Reading an antibody interface on Bacillus subtilis YuzD

A tryptophan sits on a helix of YuzD, a putative disulfide oxidoreductase from Bacillus subtilis, offering a broad aromatic surface near two loops. This patch is the target for a series of antibody Fv variants. All structures and outcomes here are computed predictions, and none has been tested by experiment.

Target sequence: MMKPVMLSVYGAENVCASCVNMPTAKDTYEWLEAALKRKYPNQPFEMQYIDIHEPPDNEHAKELAEKIRNDEYFYPLVLVEDKIVGEGNPKLKDVYEEMEKHGYTENR

Starting design: VH: QVQLVQSGAEVKKPGASVKVSCKAFGYDFLEYFMHWVRQAPGQGLEWVGWINPITDKKNYAQKFQGRVTMTRDTSISTAYMELSRLRSDDTAVYYCARSERSGFSFDIWGQGTMVTVSS VL: DIQMTQSPSSVSASVGDRVTIACRASESIRNYLNWYQQRPGKAPQLLIYAVDKLDSGVPSRFSGSGSGTDFTLTINSLQPEDFATYYCQQGYSGPVTFGGGTKLEIK

In silico complex, binder last:
Amino acid sequence: MMKPVMLSVYGAENVCASCVNMPTAKDTYEWLEAALKRKYPNQPFEMQYIDIHEPPDNEHAKELAEKIRNDEYFYPLVLVEDKIVGEGNPKLKDVYEEMEKHGYTENR
Amino acid sequence: QVQLVQSGAEVKKPGASVKVSCKAFGYDFLEYFMHWVRQAPGQGLEWVGWINPITDKKNYAQKFQGRVTMTRDTSISTAYMELSRLRSDDTAVYYCARSERSGFSFDIWGQGTMVTVSS
Amino acid sequence: DIQMTQSPSSVSASVGDRVTIACRASESIRNYLNWYQQRPGKAPQLLIYAVDKLDSGVPSRFSGSGSGTDFTLTINSLQPEDFATYYCQQGYSGPVTFGGGTKLEIK
């Protein structure tokens, strides 16, 4: 069994009032988790949600969180390992393509 | 080919409910959000809400909160919109439309379902 | 709610004309602006997404421009099949909102 890939979703818990009817970063996390579990049912992967105001203690996450806070990227920002696959709102095709570069295969 | 096929026209009395179906063909129903948009005769377009078919999460415009229920049946790739306590100003064509997660562009629309509410 | 204001509400033009339709958002929607064509009795059809990207199969005489709050749909060399109502729509923040529409009538 290959090592599970880590997907990271960067977002903020404070949603603007005008965003009430839009998917949040947490919604994006849940949507990706459900989609990937359906696509790769026997190939485990890991996911994490990273709050841009309280990033984990590692340099890459701190740097990306700061860039999002400084409007250099739009959130939610989605990574497969260290590669950005979605800025703002990811496309499932782009996420699937990156997962498959890491050895994931549909219906395995 | 990609298409959305909706249920047929409905005539209802005030106070009743209506449930409109929207069946997806030619694409993976679970990979796109489904939206409902209505258009009163001679008027513009009004967004009703969305449903995420994978997670069953829903979000409704404030105007419809408490009267609309969006559901789906993933085994037959079908989305539903039910509108209750109908009023004459609910008379409209109701469209389903899919979108990618990004930017909510509605690239495929159903043919529309006319719902007429009259006493 | 973000209000989308279209102008003009209607326009008459001849085949071959260049037509420009404006859409203004009440606050910035960045590039989350889409355009639709709706022929009488038909569902809307996506023309342009993300301000200036043509949907598959849309003729190149259609173009979009703008950013932030001010957007434009342009039809170069108007054709008879372009008789329709045009809507802009923002997908930036909820609720999703559409412009009031611009009815294009061919003289």
């Amino acid at each position: 069994m290959m090592k599970p890939v880590m997907l990271s979703v960067y977002g903020a818990e404070n949603v603007c009032a005008s965003c009430v009817n839009m998917p949040t970063a947490k919604d994006t996390y849940e949507w990706l988790e459900a989609a990937l579990k359906r696509k790769y049912p026997n190939q485990p992967f890991e996911m994490q949600y990273i709050d841009i105001h309280e990033p984990p203690d590692n340099e890459h996450a701190k740097e990306l969180a700061e860039k999002i806070r400084n409007d250099e990227y739009f959130y939610p920002l989605v990574l497969v390992e260290d590669k950005i696959v979605g800025e703002g709102n990811p496309k499932l095709k782009d996420v699937y393509e990156e997962m498959e570069k890491h050895g994931y295969t549909e219906n395995r | 080919q990609v298409q959305l096929v909706q249920s047929g026209a409905e005539v209802k009395k005030p106070g009743a409910s209506v449930k409109v179906s929207c069946k997806a063909f030619g694409y993976d129903f679970l990979e796109y959000f489904m939206h409902w948009v209505r258009q009163a005769p001679g008027q513009g377009l009004e967004w009703v809400g969305w449903i995420n078919p994978i997670t069953d999460k829903k979000n409704y415009a404030q105007k419809f909160q408490g009267r609309v229920t969006m559901t789906r049946d993933t085994s037959i790739s079908t989305a539903y919109m039910e509108l209750s306590r109908l009023r004459s100003d609910d008379t409209a064509v109701y469209y389903c439309a899919r979108s990618e997660r990004s930017g909510f562009s509605f690239d495929i629309w159903g043919q529309g379902t006319m719902v007429t509410v009259s006493s | 709610d973000i209000q989308m204001t279209q102008s003009p509400s209607s326009v008459s033009a001849s085949v071959g004309d260049r037509v420009t339709i404006a859409c203004r958002a009440s606050e910035s929607i960045r590039n989350y602006l889409n355009w639709y064509q709706q022929r009488p009795g038909k569902a809307p059809q996506l023309l342009i997404y993300a301000v200036d990207k043509l949907d598959s199969g849309v003729p190149s005489r259609f173009s979009g421009s703008g950013s932030g709050t001010d957007f434009t749909l342009t039809i170069n060399s108007l054709q008879p099949e372009d008789f329709a109502t045009y809507y802009c729509q923002q997908g930036y923040s909820g609720p999703v909102t559409f412009g009031g529409g611009t009815k294009l009538e061919i003289k």

Binder residues carry HC or LC for the heavy or light chain, and residues without a prefix belong to the target. Numbering runs sequentially along each chain rather than by an antibody scheme.

The tryptophan is W31. At the start, HC F33 and HC R101 lie against it and against P23. HC CDR1 reaches R38, L92 and Y96, HC CDR2 spans N21 to A35, and HC CDR3 meets N89, while the LC touches S18 and F74. Each design is made from, and compared with, the best so far, called the parent.

Q: What happens when HC N52F in CDR2 is combined with LC G94I in CDR3?

A: Predicted binding is weaker, so the parent stays. HC N52 only grazes W31, whereas the phenylalanine rests on P23. LC G94 has a backbone hydrogen bond to S18, which the isoleucine trades for contact with M22. The pose shifts, and HC W47 and HC W50 lose their hold on N21. Added bulk may displace the binder, but neither mutation can be blamed alone.

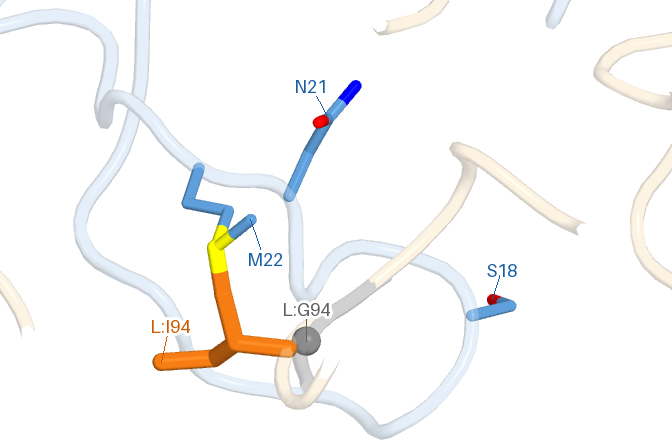
LC G94I is shown near target S18, N21 and M22, with the old residue gray, the new one orange and the target's residues blue. These views use one predicted model apiece and draw its polar contacts as dashes; the discussion ignores those that don't recur across predictions.

Q: How does HC S102T, which adds a methyl group in CDR3, fare?

A: The modelled interaction probably gets weaker, and serine is retained. Serine lies against the loop residue N89, while threonine hydrogen-bonds to its backbone. Contacts with the target's helices are reshuffled: HC I54 gains W31, for example, as HC F33 loses it. These mixed changes offer no clear cause.

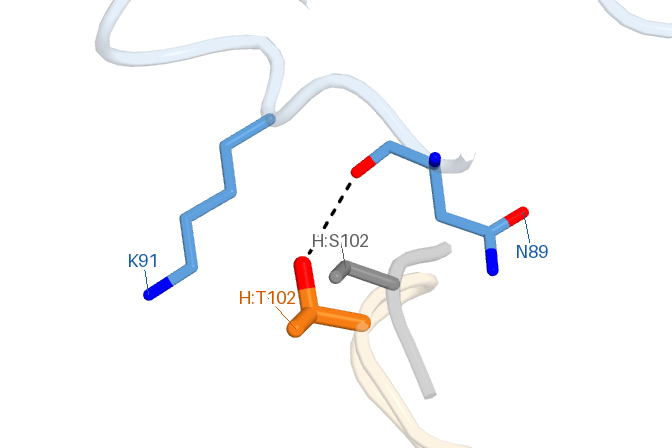
HC S102T is shown with target N89 and K91.

Q: What comes of pairing LC R30M in CDR1 with LC Y92L in CDR3?

A: Predicted affinity decreases, and both are dropped. Methionine touches F74 as arginine does, and leucine, like tyrosine, hardly reaches M22. Elsewhere LC Y32 gains a hydrogen bond to N89, but HC N59 loses its bond to V20, HC E31 its packing with Y96, and HC E100 its contact with K91. The cost may be indirect, and it cannot be assigned to either mutation.

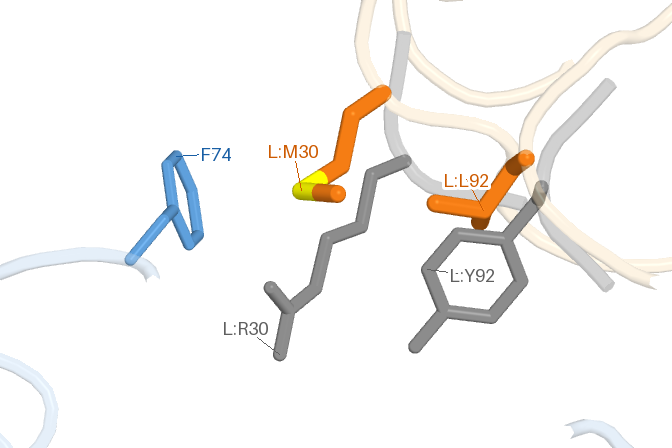
LC R30M and LC Y92L are shown with target F74.

Q: What if two positive charges are removed, through HC K57Y in CDR2 and HC R101L in CDR3?

A: The modelled interaction gets stronger, and this design becomes the parent. Tyrosine stays against D27 but gives up lysine's salt bridge. Leucine loses arginine's hydrogen bonds to T28 and N89, keeps its contacts with P23, W31 and N89, and adds P90. A nonpolar side chain plausibly suits these proline and tryptophan rings, since it spares the cost of partly burying a charge. The paired change leaves the credit undecided, however.

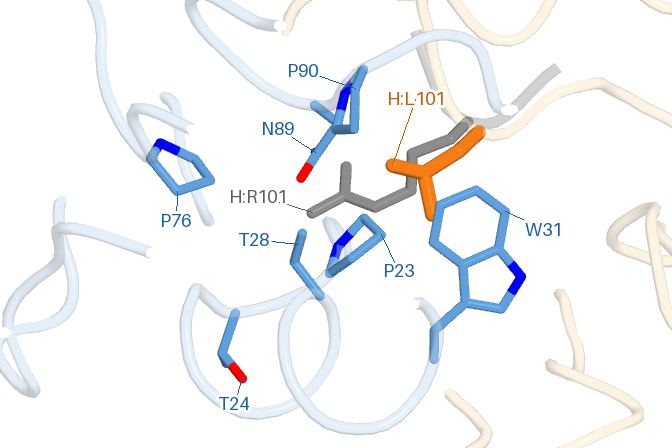
HC R101L is shown among target residues including P23, T28, W31, N89 and P90.

Q: What does a much larger side chain do there, in HC L101W?

A: Predicted binding is about the same, so leucine stays. Tryptophan still covers P23, W31 and N89, and exchanges the P90 contact for a hydrogen bond to N89. The site appears to have room for a large ring without rewarding it.

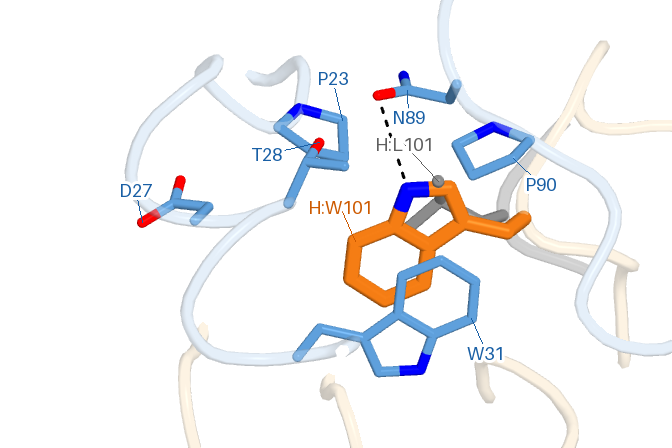
HC L101W is shown with target P23, D27, T28, W31, N89 and P90.

Q: How does HC N52I, a polar-to-nonpolar swap in CDR2, compare?

A: This design is more likely to bind, by the model, and is carried forward. Isoleucine only skims W31, just as asparagine does, so direct contact does not explain the gain. The visible change is at HC Y57, which now leans on E30 and hydrogen-bonds to it. The branched side chain may help position its own loop.

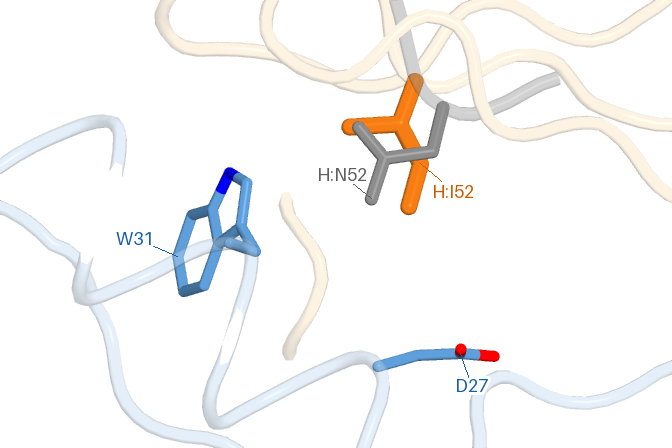
HC N52I is shown near target D27 and W31.

Q: What follows from placing a long, charged side chain in CDR3 with HC S102K?

A: Predicted affinity increases, and lysine joins the parent. The serine here hydrogen-bonds to the backbone of N89. Lysine keeps that link, adds one to the backbone of E87, and lies along N89 and K91. Its reach may be useful in this setting, as a lysine can lay its carbon chain against a loop while its amino group seeks backbone oxygens.

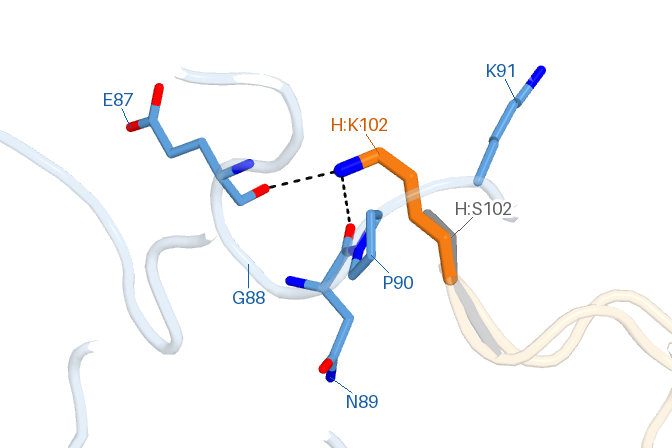
HC S102K is shown beside target E87, G88, N89, P90 and K91.

Q: What happens when HC Y57K restores the original lysine alongside HC L101M?

A: Predicted binding is slightly stronger, and both mutations are kept. HC position 57 leaves E30 and recovers its salt bridge with D27. Methionine touches P23, T28, W31 and N89, the same residues as leucine in this parent. The small gain could come from the charge pair, from methionine's flexible fit, or from both.

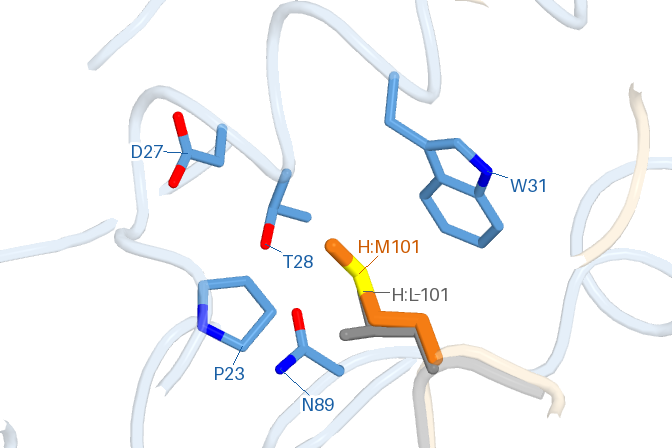
HC L101M is shown with target P23, D27, T28, W31 and N89.

Q: What is the effect of lengthening an acidic side chain in CDR2 with LC D55E?

A: The modelled interaction is essentially unchanged, and the parent stands. Neither residue has a lasting contact with the target. LC R30 and LC Y32 pick up contacts around E72 and Y73, while LC S93 loses packing with S18, to no net benefit.

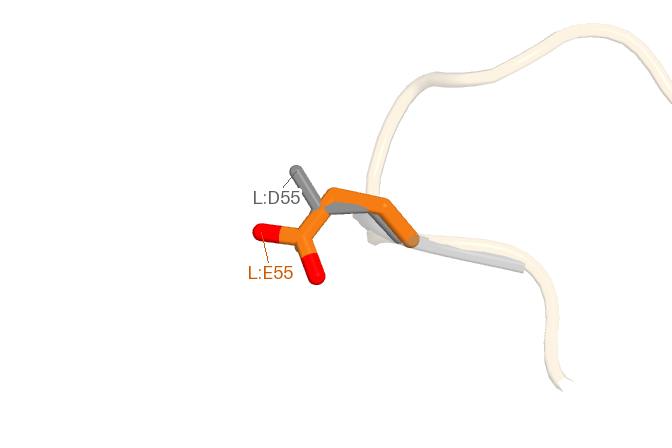
LC D55E is shown, with no target residue near enough to draw.

Q: How does the design respond to LC Y92M in CDR3?

A: Predicted affinity holds about level, so tyrosine remains. In this parent the tyrosine ring meets F74, whereas methionine only brushes M22. Elsewhere HC D28 and HC E31 gain salt bridges to R108. Either the ring contact matters little or these gains offset its loss.

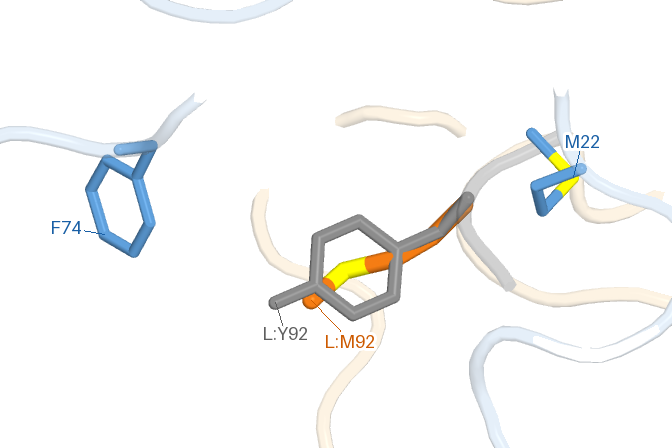
LC Y92M is shown with target M22 and F74.

Q: What about replacing an acid in CDR1 with a hydrophobic residue, in LC E27L?

A: By the model, the design is about as likely to bind, and it is set aside. Neither side chain engages the target consistently. HC N59 gains a hydrogen bond to V20, while HC K102, LC S93 and LC G94 lose bonds to the target's backbone. Individual bonds evidently can come and go without moving the prediction.

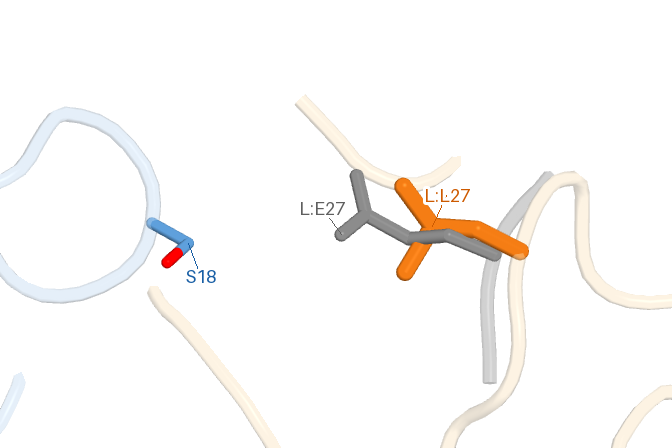
LC E27L is shown with target S18.

Q: What results from HC N59G in CDR2 together with HC K102Y in CDR3?

A: The modelled interaction gets slightly weaker, and neither is adopted. Glycine has no side chain to replace asparagine's packing and hydrogen bond with N21, and HC Y60 and LC S93 also lose bonds to N21 and S18. Tyrosine touches K91 but lacks lysine's bonds to E87 and N89. Either loss could matter, perhaps softened by HC W50 settling against N21 and M22.

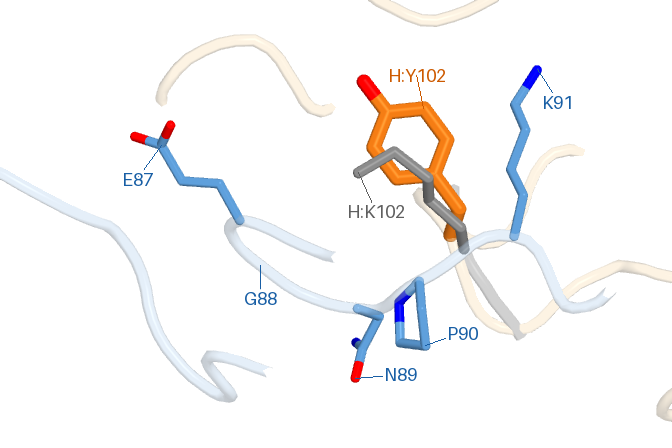
HC K102Y is shown beside target E87, G88, N89, P90 and K91.

Q: What does exchanging a CDR2 proline do, in HC P53L?

A: Predicted affinity increases slightly, making this the new parent. Neither proline nor leucine holds a contact with the target, but neighbouring HC I54 now reaches R38. Proline restricts the backbone, so replacing it may let the loop sit a little better against the helix.

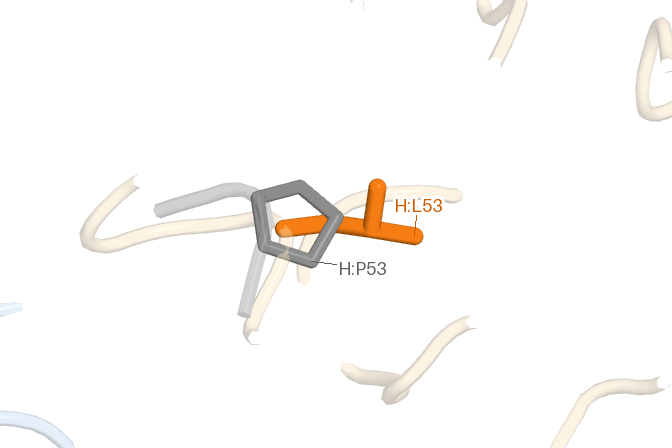
HC P53L is shown, with no target residue near enough to draw.

Q: How does a small polar side chain fare facing W31, in HC M101T?

A: There is little change in predicted binding, and methionine stays. Threonine keeps W31, lets go of P23, T28 and N89, and hydrogen-bonds to the backbone of P90 and L92. HC F33 also moves from P23 to W31. Polar bonds seem able to stand in for lost packing, so this position need not be strictly hydrophobic.

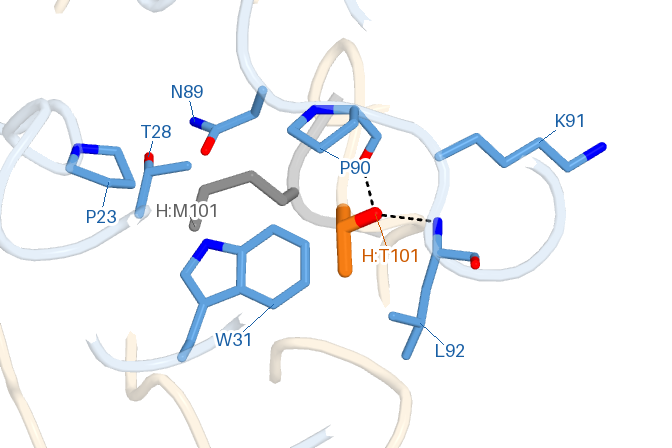
HC M101T is shown among target residues including P23, T28, W31, N89, P90 and L92.

Q: What happens if HC K102S puts the original serine back?

A: Predicted affinity is about the same, and the parent keeps lysine. Serine holds the bond to the N89 backbone but loses the bond to E87 and the packing with N89 and P90. Meanwhile HC I52 closes on W31, which may compensate. Lysine's earlier advantage thus seems to depend on the surrounding sequence, which has since changed at HC positions 53, 57 and 101.

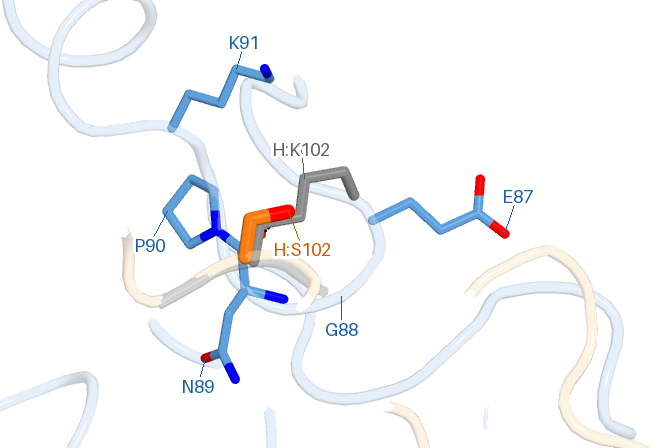
HC K102S is shown beside target E87, G88, N89, P90 and K91.

Q: What comes of trading one aromatic for another in CDR2, with HC W50Y?

A: The modelled interaction stays much as it is, and tryptophan is retained. Tyrosine loses tryptophan's hydrogen bond to the N21 backbone, keeps P23 and adds M22, while nearby bonds to S18 and V20 rearrange. A ring against P23 may matter more than that particular bond.

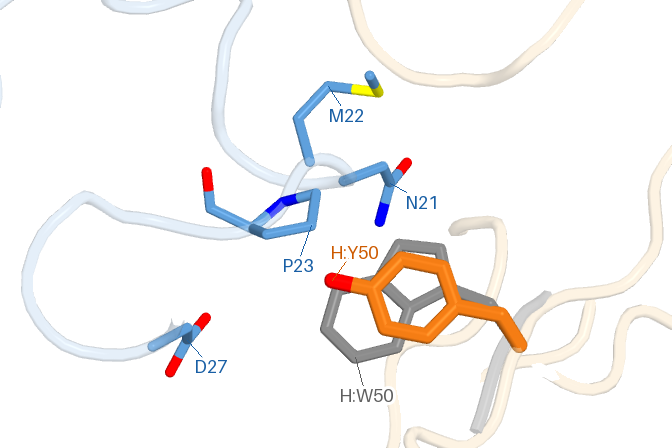
HC W50Y is shown with target N21, M22, P23 and D27.

The best design overall carries HC N52I, HC P53L, HC R101M and HC S102K, with the LC unchanged. Its predicted binding is far stronger than that of the start, and its interface is modelled with confidence.

Final design: VH: QVQLVQSGAEVKKPGASVKVSCKAFGYDFLEYFMHWVRQAPGQGLEWVGWIILITDKKNYAQKFQGRVTMTRDTSISTAYMELSRLRSDDTAVYYCARSEMKGFSFDIWGQGTMVTVSS VL: DIQMTQSPSSVSASVGDRVTIACRASESIRNYLNWYQQRPGKAPQLLIYAVDKLDSGVPSRFSGSGSGTDFTLTINSLQPEDFATYYCQQGYSGPVTFGGGTKLEIK

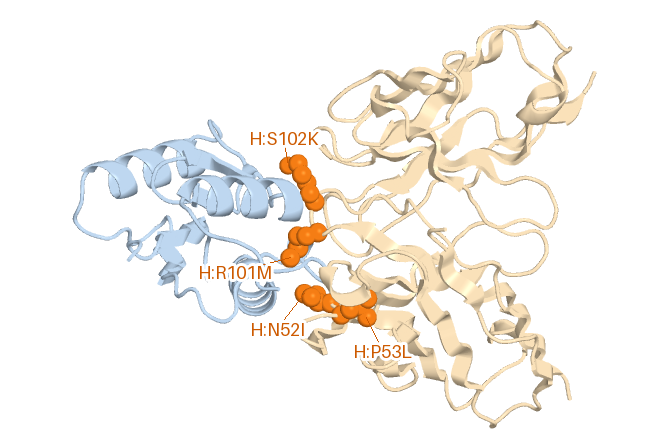
The whole final complex is shown with the target pale blue, the binder pale orange and the side chains that differ from the start as orange spheres.

The predictions favor an interface carried mainly by the HC. At its centre, they favor an uncharged residue at HC position 101 that touches W31. Methionine also covers P23, T28 and N89, but threonine does about as well, and tryptophan adds nothing over leucine. At HC position 102, lysine or serine suits the backbone around N89, while threonine is probably less suitable. In HC CDR2, the model prefers isoleucine at 52 and, slightly, leucine at 53, apparently for their effect on the loop more than for direct contact.

Around this centre, the favored design sets aromatic HC F33, HC W50 and HC F104 against P23, with tyrosine an acceptable substitute at HC position 50. It pairs HC K57 with D27 and HC D28 with R38, lays HC I54 along A34, A35 and R38, and hydrogen-bonds HC E31 to Y96 and HC N59 to N21. Small residues at LC positions 93 and 94 meet the backbone of S18 and V20.

The predictions discourage added bulk through HC N52F with LC G94I, the LC R30M and LC Y92L pair, and, more mildly, the loss of polar contacts through HC N59G with HC K102Y. Each of these warnings applies to the pair, since those mutations are not tested separately.